Client: The target is Peptidase M23 from Micromonosporaceae, possibly one domain of it, and the binder is a 74-residue minibinder.
Target sequence: MVAATLLPAGPAQAIDDNCGEQNGHCIYWGQNYNGSHSNVVESVPNYPTSGSTPYTFRSSGSGQGQRIGNNNGSNRNYLQRCRIRLWYNPNYSGPNVVLAQYGDPGWQRRGSELGSLLNNIRSSDEEICYAD
Starting binder sequence: MLTRDDFIREGVLTEAEADRVQELAARAGNPGAAFGENADLPYDLDRLSLEEKVEFHEIRNKVNRAQRAARAAR

Structure prediction before any mutation:
Amino acid sequence: MVAATLLPAGPAQAIDDNCGEQNGHCIYWGQNYNGSHSNVVESVPNYPTSGSTPYTFRSSGSGQGQRIGNNNGSNRNYLQRCRIRLWYNPNYSGPNVVLAQYGDPGWQRRGSELGSLLNNIRSSDEEICYAD
Amino acid sequence: MLTRDDFIREGVLTEAEADRVQELAARAGNPGAAFGENADLPYDLDRLSLEEKVEFHEIRNKVNRAQRAARAAR
């Protein structure tokens, strides 16, 4: 029985560079969706700001390889099923901004106007999610 | 589509975890939201304590991983 060996693994499988419709929460190094990006596909209780972490910018471009924690220039929510909330502190607490679902009015504008969350996220969660 | 029973049968969740995520979804206002049912009903995770939000998301992440794996296997 090998099904158990194919179960989803830890954080490394929770992040890739495949930004696009239905894929996840896309985080960009630069403002206005510029620079290197990563696609996060689950709720993240901690984006570390020091030490080793899988939460780094992965696509080619400015900022590639840098840690995401407190280093996000802009964020987009490509999920239609969930809202994404960006949080200042680890464990989904403190100041926060909601990224509307993909296709909703203003979904891109909010992610380019992060206010106090610009370069200041330590966690993010998926909210109000629907089954496939 | 994967159901509560599927997650338990496949070893993605224990029965206790499935019960717990449903309980936490209910406290947030929509018990069906644990597995994506009743998508028309809103719920609010801010009704949960911080520890409960962390716990809810830990279980939901397991569900989401299994759902993604099922879609990719198609």
């Amino acid at each position: 029985m090998v099904a158990a060996t194919l179960l989803p693994a830890g954080p490394a499988q929770a992040i890739d560079d495949n930004c696009g419709e239905q894929n996840g929460h896309c985080i960009y190094w630069g403002q206005n969706y510029n620079g290197s990006h990563s696609n996060v596909v689950e709720s993240v209780p901690n984006y570390p700001t020091s030490g080793s972490t899988p939460y780094t910018f992965r696509s080619s471009g400015s900022g590639q390889g840098q840690r995401i924690g407190n280093n996000n220039g802009s964020n987009r929510n490509y999920l239609q099923r969930c809202r994404i909330r960006l949080w200042y502190n680890p464990n989904y607490s403190g100041p926060n901004v909601v990224l509307a679902q993909y296709g909703d009015p203003g979904w891109q504008r909010r992610g380019s106007e992060l206010g106090s969350l610009l370069n200041n996220i330590r966690s993010s969660d998926e909210e109000i999610c629907y089954a496939d | 589509m994967l159901t509560r029973d599927d997650f338990i049968r496949e070893g993605v969740l224990t029965e206790a975890e499935a019960d717990r995520v449903q309980e936490l979804a209910a406290r947030a206002g929509n018990p069906g939201a644990a597995f994506g049912e009743n998508a028309d009903l809103p719920y609010d995770l801010d009704r949960l304590s911080l520890e409960e939000k962390v716990e809810f998301h830990e279980i939901r992440n397991k569900v989401n991983r299994a759902q993604r794996a099922a879609r990719a296997a198609r």

Consultant: Read every structure and binding effect here as a computed prediction from modelled complexes, not a measurement.

Client: Would you expect Y43F + L50Q to help this binder engage the target?

Consultant: Yes, it should help: predicted binding improves, and both edits carry forward. Binder Leu50, on helix 4, only packs against target Asn91. Gln50 keeps that packing and adds hydrogen bonds to Asn91's backbone and to target Ser93. In the loop, Tyr43 gives up a hydrogen bond to the backbone of target Ile128, and Phe43 makes only slight contact there. The binder also shifts, so the gain can't be pinned on one edit, though a polar side chain plausibly suits the Asn91 and Ser93 surface.

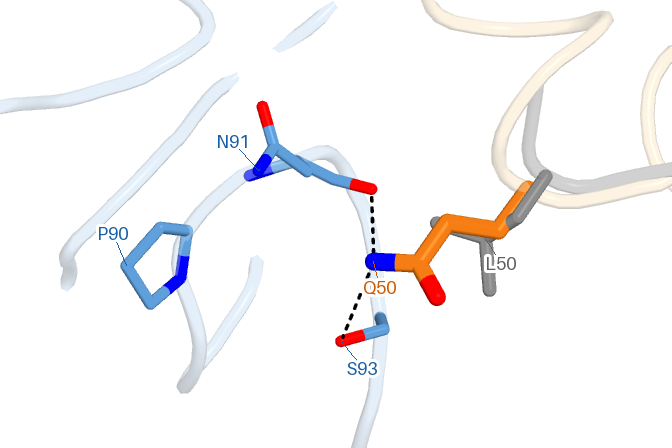
L50Q beside target Pro90, Asn91 and Ser93, with the old side chain gray, the new one orange and the target blue. In every panel, a dashed line is a polar contact in that particular model; the text goes by what most predictions agree on, which may be fewer bonds.

Client: Thinking about Q50L + E58A for the binder, on top of that. Worth it?

Consultant: Probably not; binding is predicted to fall, so Gln50 and Glu58 stay. Leu50 still packs on target Asn91 but loses the hydrogen bonds to Asn91's backbone and Ser93. Binder residue 58 has no steady target contact before or after. The likelier cause is therefore position 50, where leucine can't replace glutamine's polar contacts, although the two edits aren't separated.

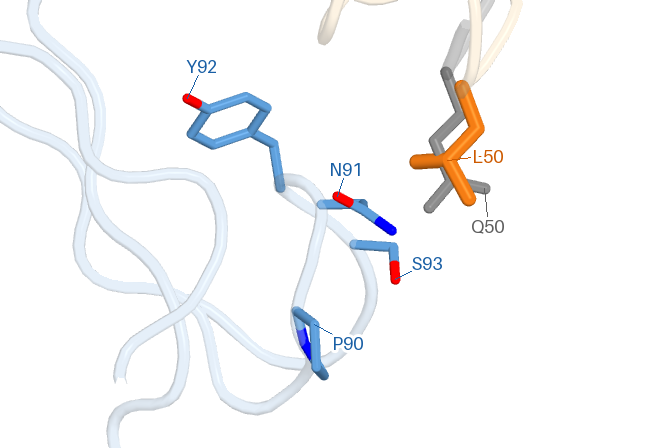
Q50L beside target Pro90, Asn91, Tyr92 and Ser93.

Client: Does F35I + N61A leave binding intact?

Consultant: No, it impairs binding, and by a large predicted margin; the current lead stands. In the lead, binder Asn61 on helix 4 packs on target Glu42 and hydrogen-bonds to the backbone of Ser43. Phe35 only grazes target Tyr130. With both edits, the model can't place the binder reliably, so there are no new contacts to interpret. Alanine's lack of a polar side-chain group may matter at 61, but Phe35 changes too.

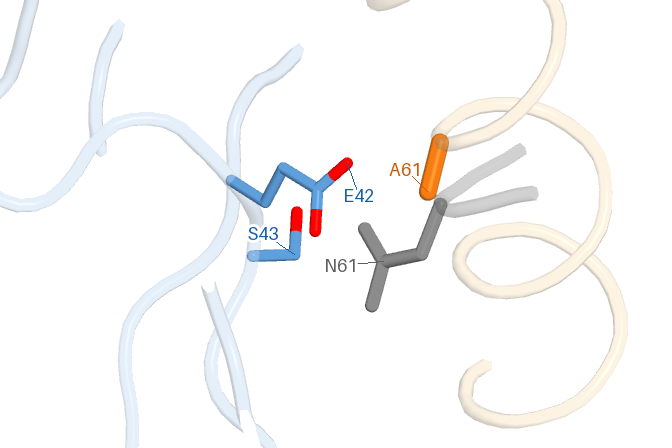
N61A beside target Glu42 and Ser43.

Client: I was wondering whether you might tell me if the D6E + L41G + K53R change makes this binder a weaker binder of the target.

Consultant: Not weaker; stronger, in fact, by prediction. All three edits join the current lead. Binder Lys53 packs on target Tyr92 and hydrogen-bonds to its backbone. Arg53 loses that bond but packs on Trp87 and Tyr92 and forms salt bridges with Asp125 and Glu127. It also sits near Arg85, a like charge. Residues 6 and 41 have no steady target contact either way. The new acidic partners may explain the gain, but the binder also shifts.

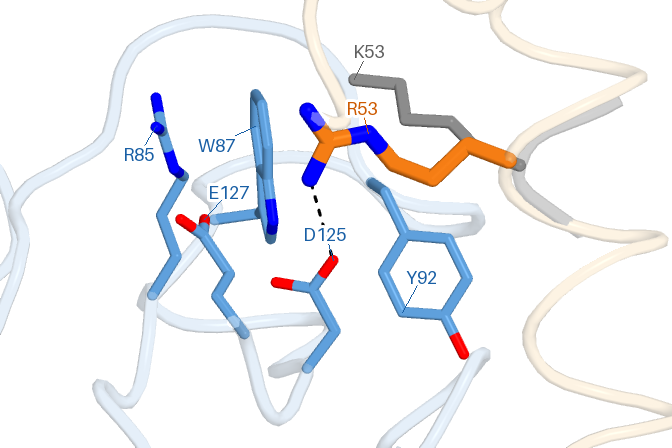
K53R beside target Arg85, Trp87, Tyr92, Asp125 and Glu127.

Client: Is E37L + N61I something I'd regret ordering, binding-wise?

Consultant: Probably; predicted binding gets much worse, and neither edit is kept. Binder Asn61 again starts with packing on target Glu42 and a hydrogen bond to Ser43's backbone. Ile61 merely brushes both residues, and binder Arg68 stops packing on target Val41. Residue 37 lacks steady target contact in both versions. A greasy side chain that can't hydrogen-bond seems a poor substitute at 61, though E37L comes along with it.

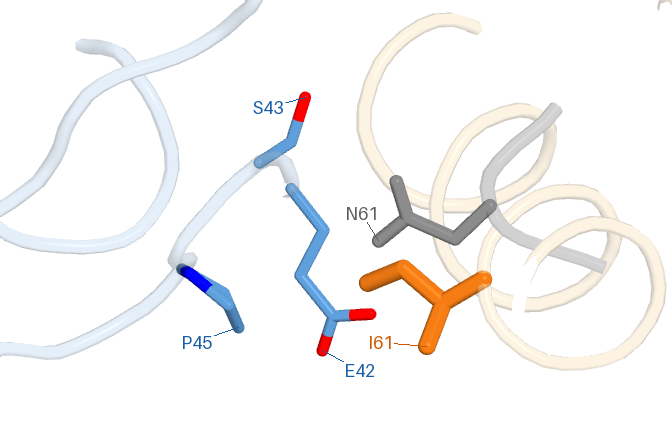
N61I beside target Glu42, Ser43 and Pro45.

Client: Does A39S + Q50P improve binding, or is it a liability?

Consultant: It's a liability: binding is predicted to drop, and the current lead is unchanged. Binder Ala39, in the loop, packs on target Tyr130, while Ser39 scarcely reaches it. Gln50 packs on target Ser93 and hydrogen-bonds to Asn91's backbone; Pro50 has no steady contact. Binder Asn61 gains packing on Ser43, without rescuing the result. Proline's side chain can't hydrogen-bond, a plausible part of the loss, but the edits aren't isolated.

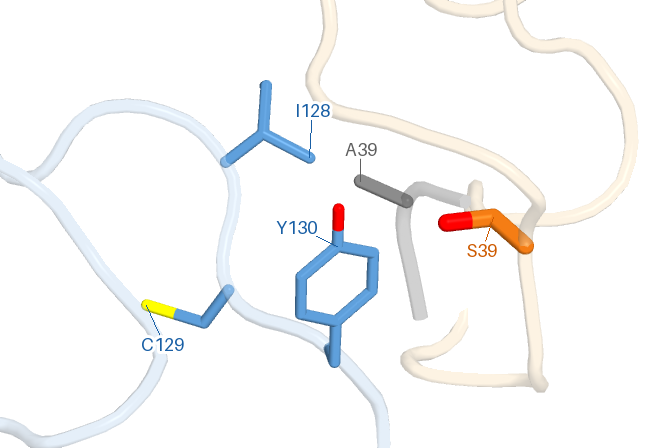
A39S beside target Ile128, Cys129 and Tyr130.

Client: Would you expect D40E + Q50I to help this binder engage the target?

Consultant: No, it should hinder engagement, with a large predicted loss. The lead keeps Asp40 and Gln50. Ile50 makes only light contact with target Asn91 and Ser93, and the backbone hydrogen bond to Asn91 is gone. Loop residue 40 trades a faint touch on target Tyr130 for equally faint ones on Cys129 and Ala131. The binder shifts, and its Arg68 loses a salt bridge with target Glu42. Isoleucine's inability to hydrogen-bond may contribute, but it needn't be the whole story.

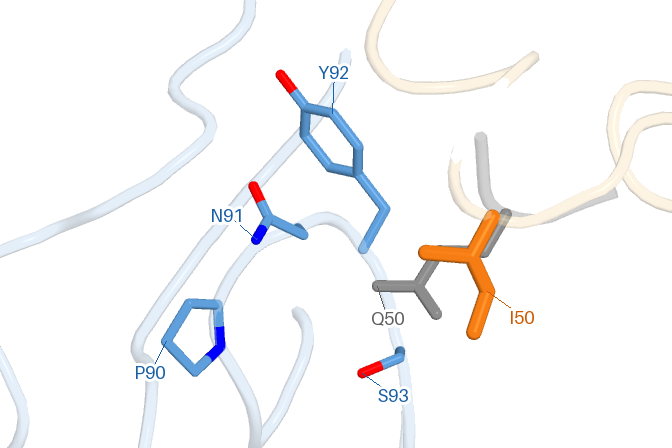
Q50I beside target Pro90, Asn91, Tyr92 and Ser93.

Client: Thinking about N38I + D40P + Q50L for the binder. Worth it?

Consultant: Probably not; binding is predicted to fall sharply, and none of the three is adopted. Binder Asn38 packs on target Ala131; Ile38 packs there and on Arg81 and Tyr130 as well. Pro40 loses Asp40's slight touch on Tyr130. Leu50 packs on target Asn91 but drops the hydrogen bond to its backbone and the packing on Ser93. Binder Asn61 gains packing on Ser43. Extra contact at 38 evidently doesn't compensate, and losing a polar partner at 50 is one possible reason.

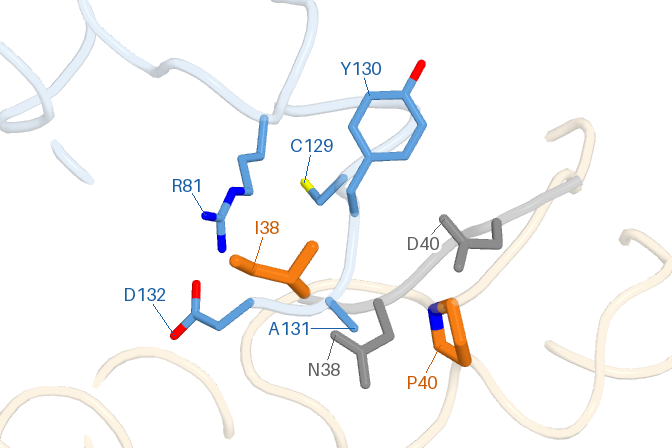
N38I and D40P beside target Arg81, Cys129, Tyr130, Ala131 and Asp132.

Client: Does E37S + D40Y leave binding intact?

Consultant: Yes, essentially untouched by prediction. With no gain, the current lead keeps Glu37 and Asp40. Ser37 now packs on target Tyr130, which Glu37 doesn't steadily contact. Tyr40 swaps Asp40's light touch on Tyr130 for a light touch on target Arg81. These small exchanges may simply offset each other.

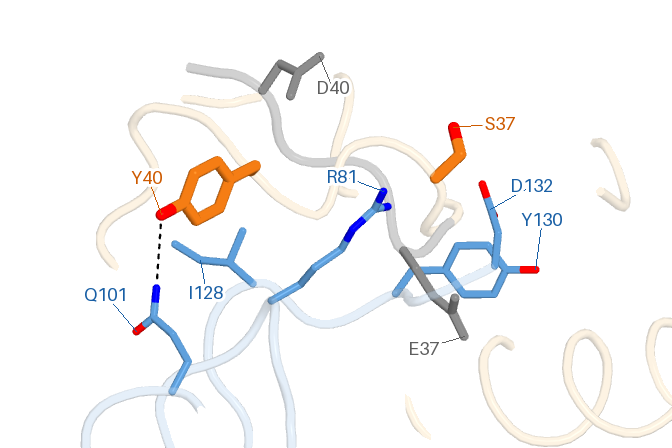
E37S and D40Y near target Arg81, Gln101, Ile128, Tyr130 and Asp132, with the old binder laid onto the new pose.

Client: I was wondering whether you might tell me if the D40S + R68M change makes this binder a weaker binder of the target.

Consultant: Yes, a much weaker binder, by prediction; Asp40 and Arg68 remain. Binder Arg68, on helix 4, packs on target Val41, hydrogen-bonds to its backbone and forms a salt bridge with Glu42. Met68 has no steady contact. Ser40 still only skims target Tyr130, now with Ala131, and binder Pro42 gains packing on Ile128. Losing arginine's positive charge beside an acidic residue is the likeliest explanation, though D40S is present too.

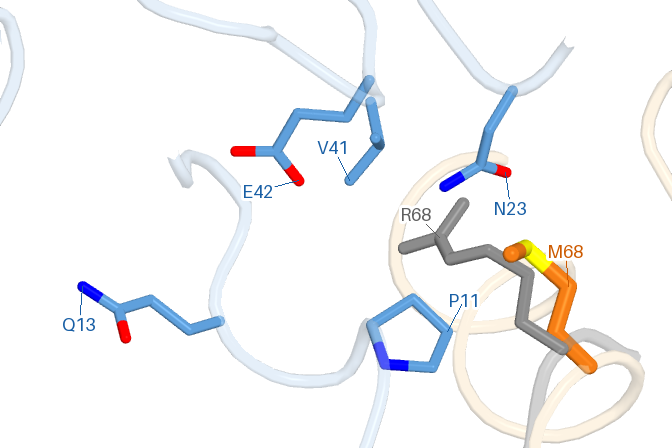
R68M beside target Pro11, Gln13, Asn23, Val41 and Glu42.

Client: Is E37D + V54K + R65K something I'd regret ordering, binding-wise?

Consultant: Probably; predicted binding gets far worse, so the lead stays put. Binder Val54 packs on target Asn91 and Tyr92, whereas Lys54 packs only on Tyr92. Arg65 has a salt bridge with target Glu42; Lys65 packs on Ala12 instead. Binder Arg68 loses its own salt bridge with Glu42, and residue 37 has no steady contact either way. Lysine keeps the charge at 65, so charge alone doesn't secure that contact. Which edit costs most is unresolved.

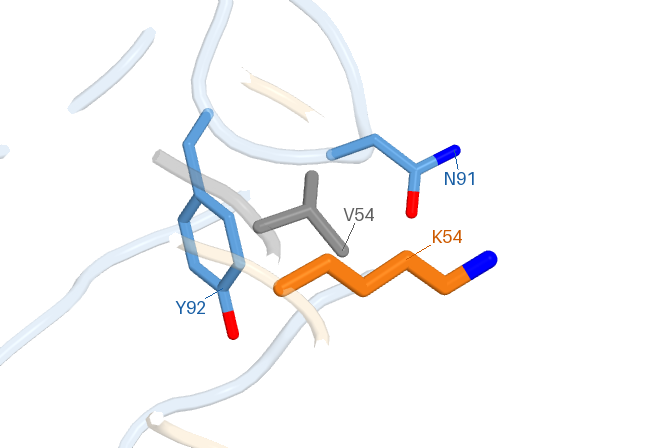
V54K beside target Asn91 and Tyr92.

Client: Does A39S + F43Y + Q50L improve binding, or is it a liability?

Consultant: It's a liability, and a large one by prediction; all three are dropped. Ser39 packs on target Arg81 rather than Tyr130. Tyr43 forms a backbone-to-backbone hydrogen bond with target Ile128 in place of Phe43's packing. Leu50 packs on Tyr92 and Ser93 but loses the hydrogen bond to Asn91's backbone. Binder Pro42 gains packing on Tyr130. Leucine's missing polarity may hurt again, but the contacts don't divide the blame.

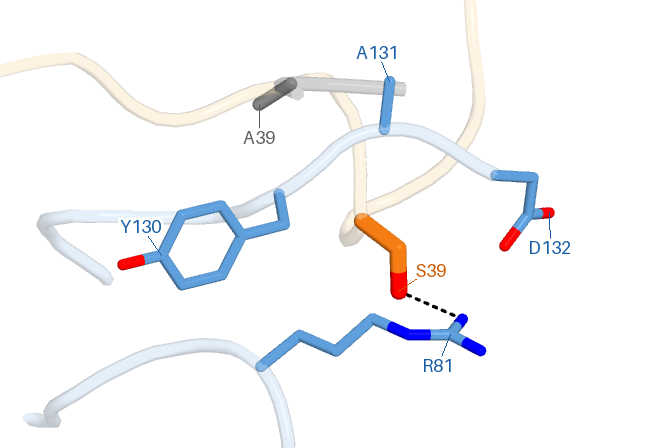
A39S near target Arg81, Tyr130, Ala131 and Asp132, with the old binder laid onto the new pose.

Client: Would you expect A28V + D46E to help this binder engage the target?

Consultant: Yes, it should help; binding is predicted to improve, and both edits enter the current lead. Locally that's surprising: binder Asp46 has a salt bridge with target Arg85, while Glu46 only grazes Trp87 and Asn96. Residue 28 has no steady target contact. But the binder shifts. Its Met1 packs on target Ala131, Gly36 forms a backbone-to-backbone hydrogen bond with Ala131, and Phe43 packs on Glu127. Arg53 moves away from the like-charged Arg85, while Gln50 loses its bond to Asn91's backbone. The new placement may explain the gain better than either side chain does.

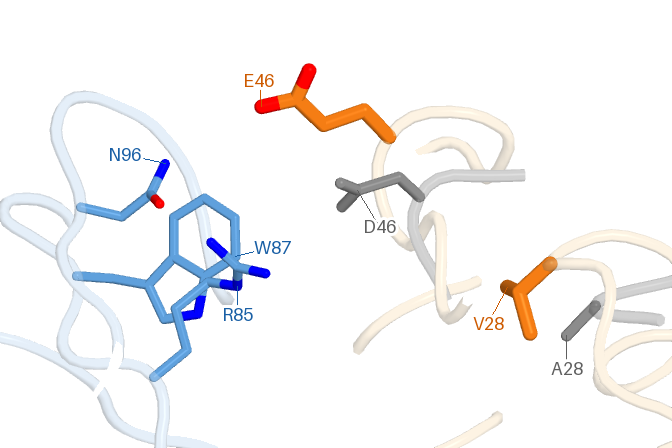
D46E and A28V, with target Arg85, Trp87 and Asn96.

Client: Thinking about N30V + G41L for the binder. Worth it?

Consultant: Probably not; a large fall in binding is predicted, and Asn30 and Gly41 stay. Both touch target Ile128 lightly in the lead. Val30 loses that touch, and Leu41 moves to a faint one on Cys129. The larger change is another shift: binder Met1 and Gly36 lose their contacts with Ala131, Phe43 leaves Ile128, and Arg53 is back near Arg85. Leucine's bulk at 41 may disfavor the lead's placement, but N30V could contribute.

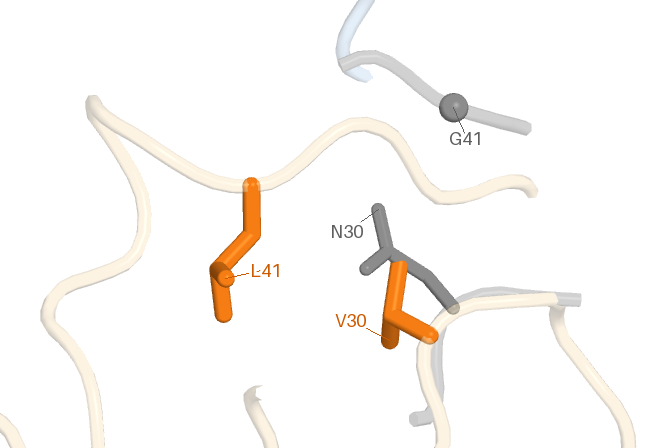
G41L and N30V, with the old binder laid onto the new pose and no target residue close enough to be drawn.

Client: Does F43Y + L45I + H57Y leave binding intact?

Consultant: Yes, essentially untouched by prediction, so the lead isn't replaced. Tyr43 packs on target Glu127 and Ile128 just as Phe43 does. Ile45 keeps Trp87 but loses Tyr92. On helix 4, Tyr57 retains His57's packing on Ser43, Tyr92 and Asp125 and its hydrogen bond to Asp125, but not the one to Ser43. Elsewhere, binder Gln50 and Val54 gain contacts with Ser93 and Tyr92, while Arg60 loses a hydrogen bond to Glu126's backbone. Tyrosine, also aromatic and polar, seems a workable stand-in for histidine here.

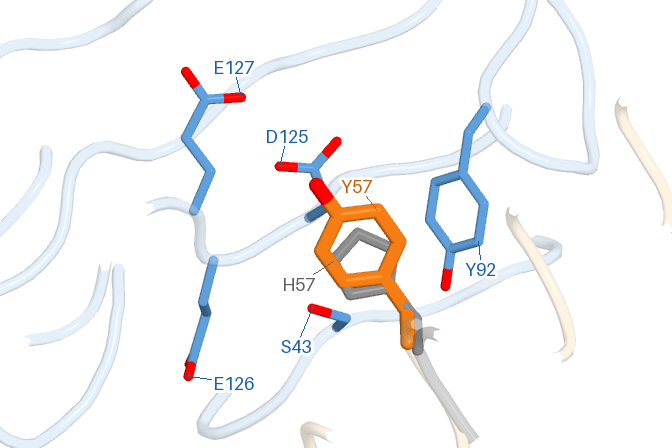
H57Y beside target Ser43, Tyr92, Asp125, Glu126 and Glu127.

Client: I was wondering whether you might tell me if the G36N + A39S + F43Y change makes this binder a weaker binder of the target.

Consultant: Yes, a far weaker binder, by prediction, and the lead remains as it was. Asn36 loses Gly36's backbone-to-backbone hydrogen bond with target Ala131. Ser39 loses Ala39's light contact with Ile128 and Tyr130. Tyr43 packs on Ile128 and Cys129 rather than Glu127 and Ile128. The binder shifts, losing Met1's packing on Ala131 and Arg53's bond to Tyr92's backbone. Asparagine's added bulk at 36 may be poorly tolerated, but the three edits can't be separated.

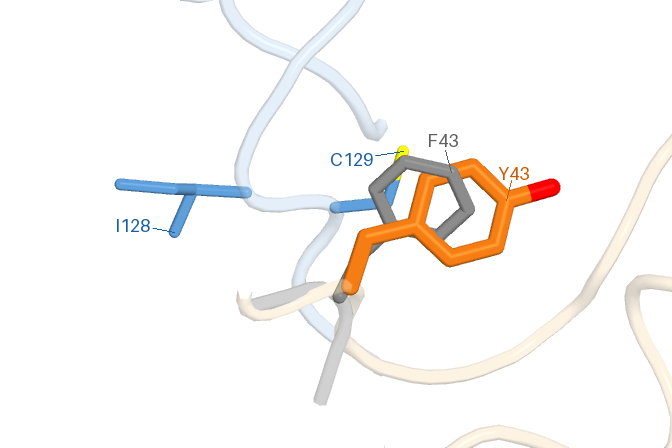
F43Y near target Ile128 and Cys129, with the old binder laid onto the new pose.

Client: Is F43Y + Q50L + R60Q something I'd regret ordering, binding-wise?

Consultant: No, it improves predicted binding, and all three edits are carried into the lead. Tyr43 keeps the packing on target Glu127 and Ile128. Leu50 only brushes Asn91 and Ser93, where Gln50 had packed on Ser93. Gln60 loses Arg60's hydrogen bond to Glu126's backbone. Binder Leu45 also leaves Tyr92, and His57 loses its bond to Ser43. The listed contacts mostly shrink, so they don't explain the gain.

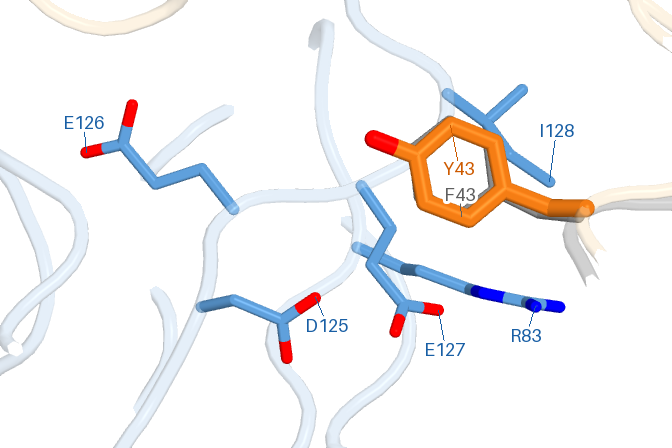
F43Y beside target Arg83, Asp125, Glu126, Glu127 and Ile128.

Client: Which design is best overall, and what does it keep?

Consultant: That last variant is the best, with predicted binding far better than the start. It keeps D6E, A28V, L41G, D46E, K53R and R60Q, while positions 43 and 50 are back to their original Tyr and Leu.
Final binder sequence: MLTRDEFIREGVLTEAEADRVQELAARVGNPGAAFGENADGPYDLERLSLEERVEFHEIQNKVNRAQRAARAAR

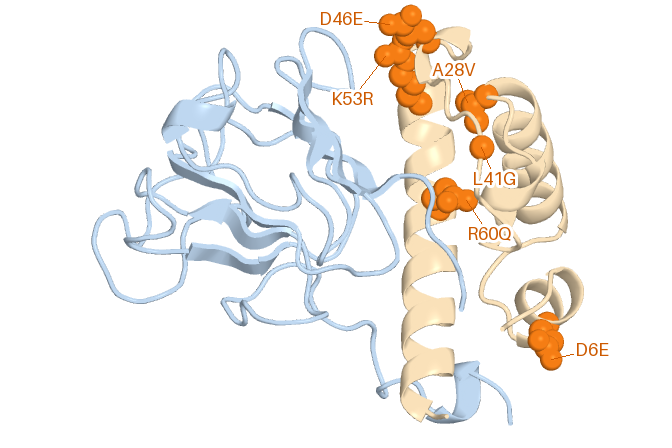
The whole final complex, with the target pale blue, the binder pale orange and side chains that differ from the start as orange spheres.

Client: So what does this target want from a binder?

Consultant: The predictions favor a helix 4 rich in polar and positive side chains. Keep Asn61 for target Glu42 and Ser43: Ala and Ile both coincide with large losses, though each has a companion edit. Keep Arg65 and Arg68 for the acidic Glu42 and Glu126, and Asn64 for Glu126. Arg53 suits the Tyr92 area, and His57 meets Asp125, where Tyr also seems tolerated. Arg71 and Arg74 reach Ala131's backbone and Asp132.

In the loops, favor Gly36, small Ala39 and an aromatic at 43, either Phe or Tyr. Be wary of Ser39, which appears only in losing combinations, and of Asn36, Leu41 and Lys54, each tried in mixed company. Position 50 depends on context: Gln looks better than Leu early on, yet Leu sits in the final design. Above all, avoid trading away helix 4's polar contacts for greasy bulk, and don't assume that more contacts mean stronger predicted binding.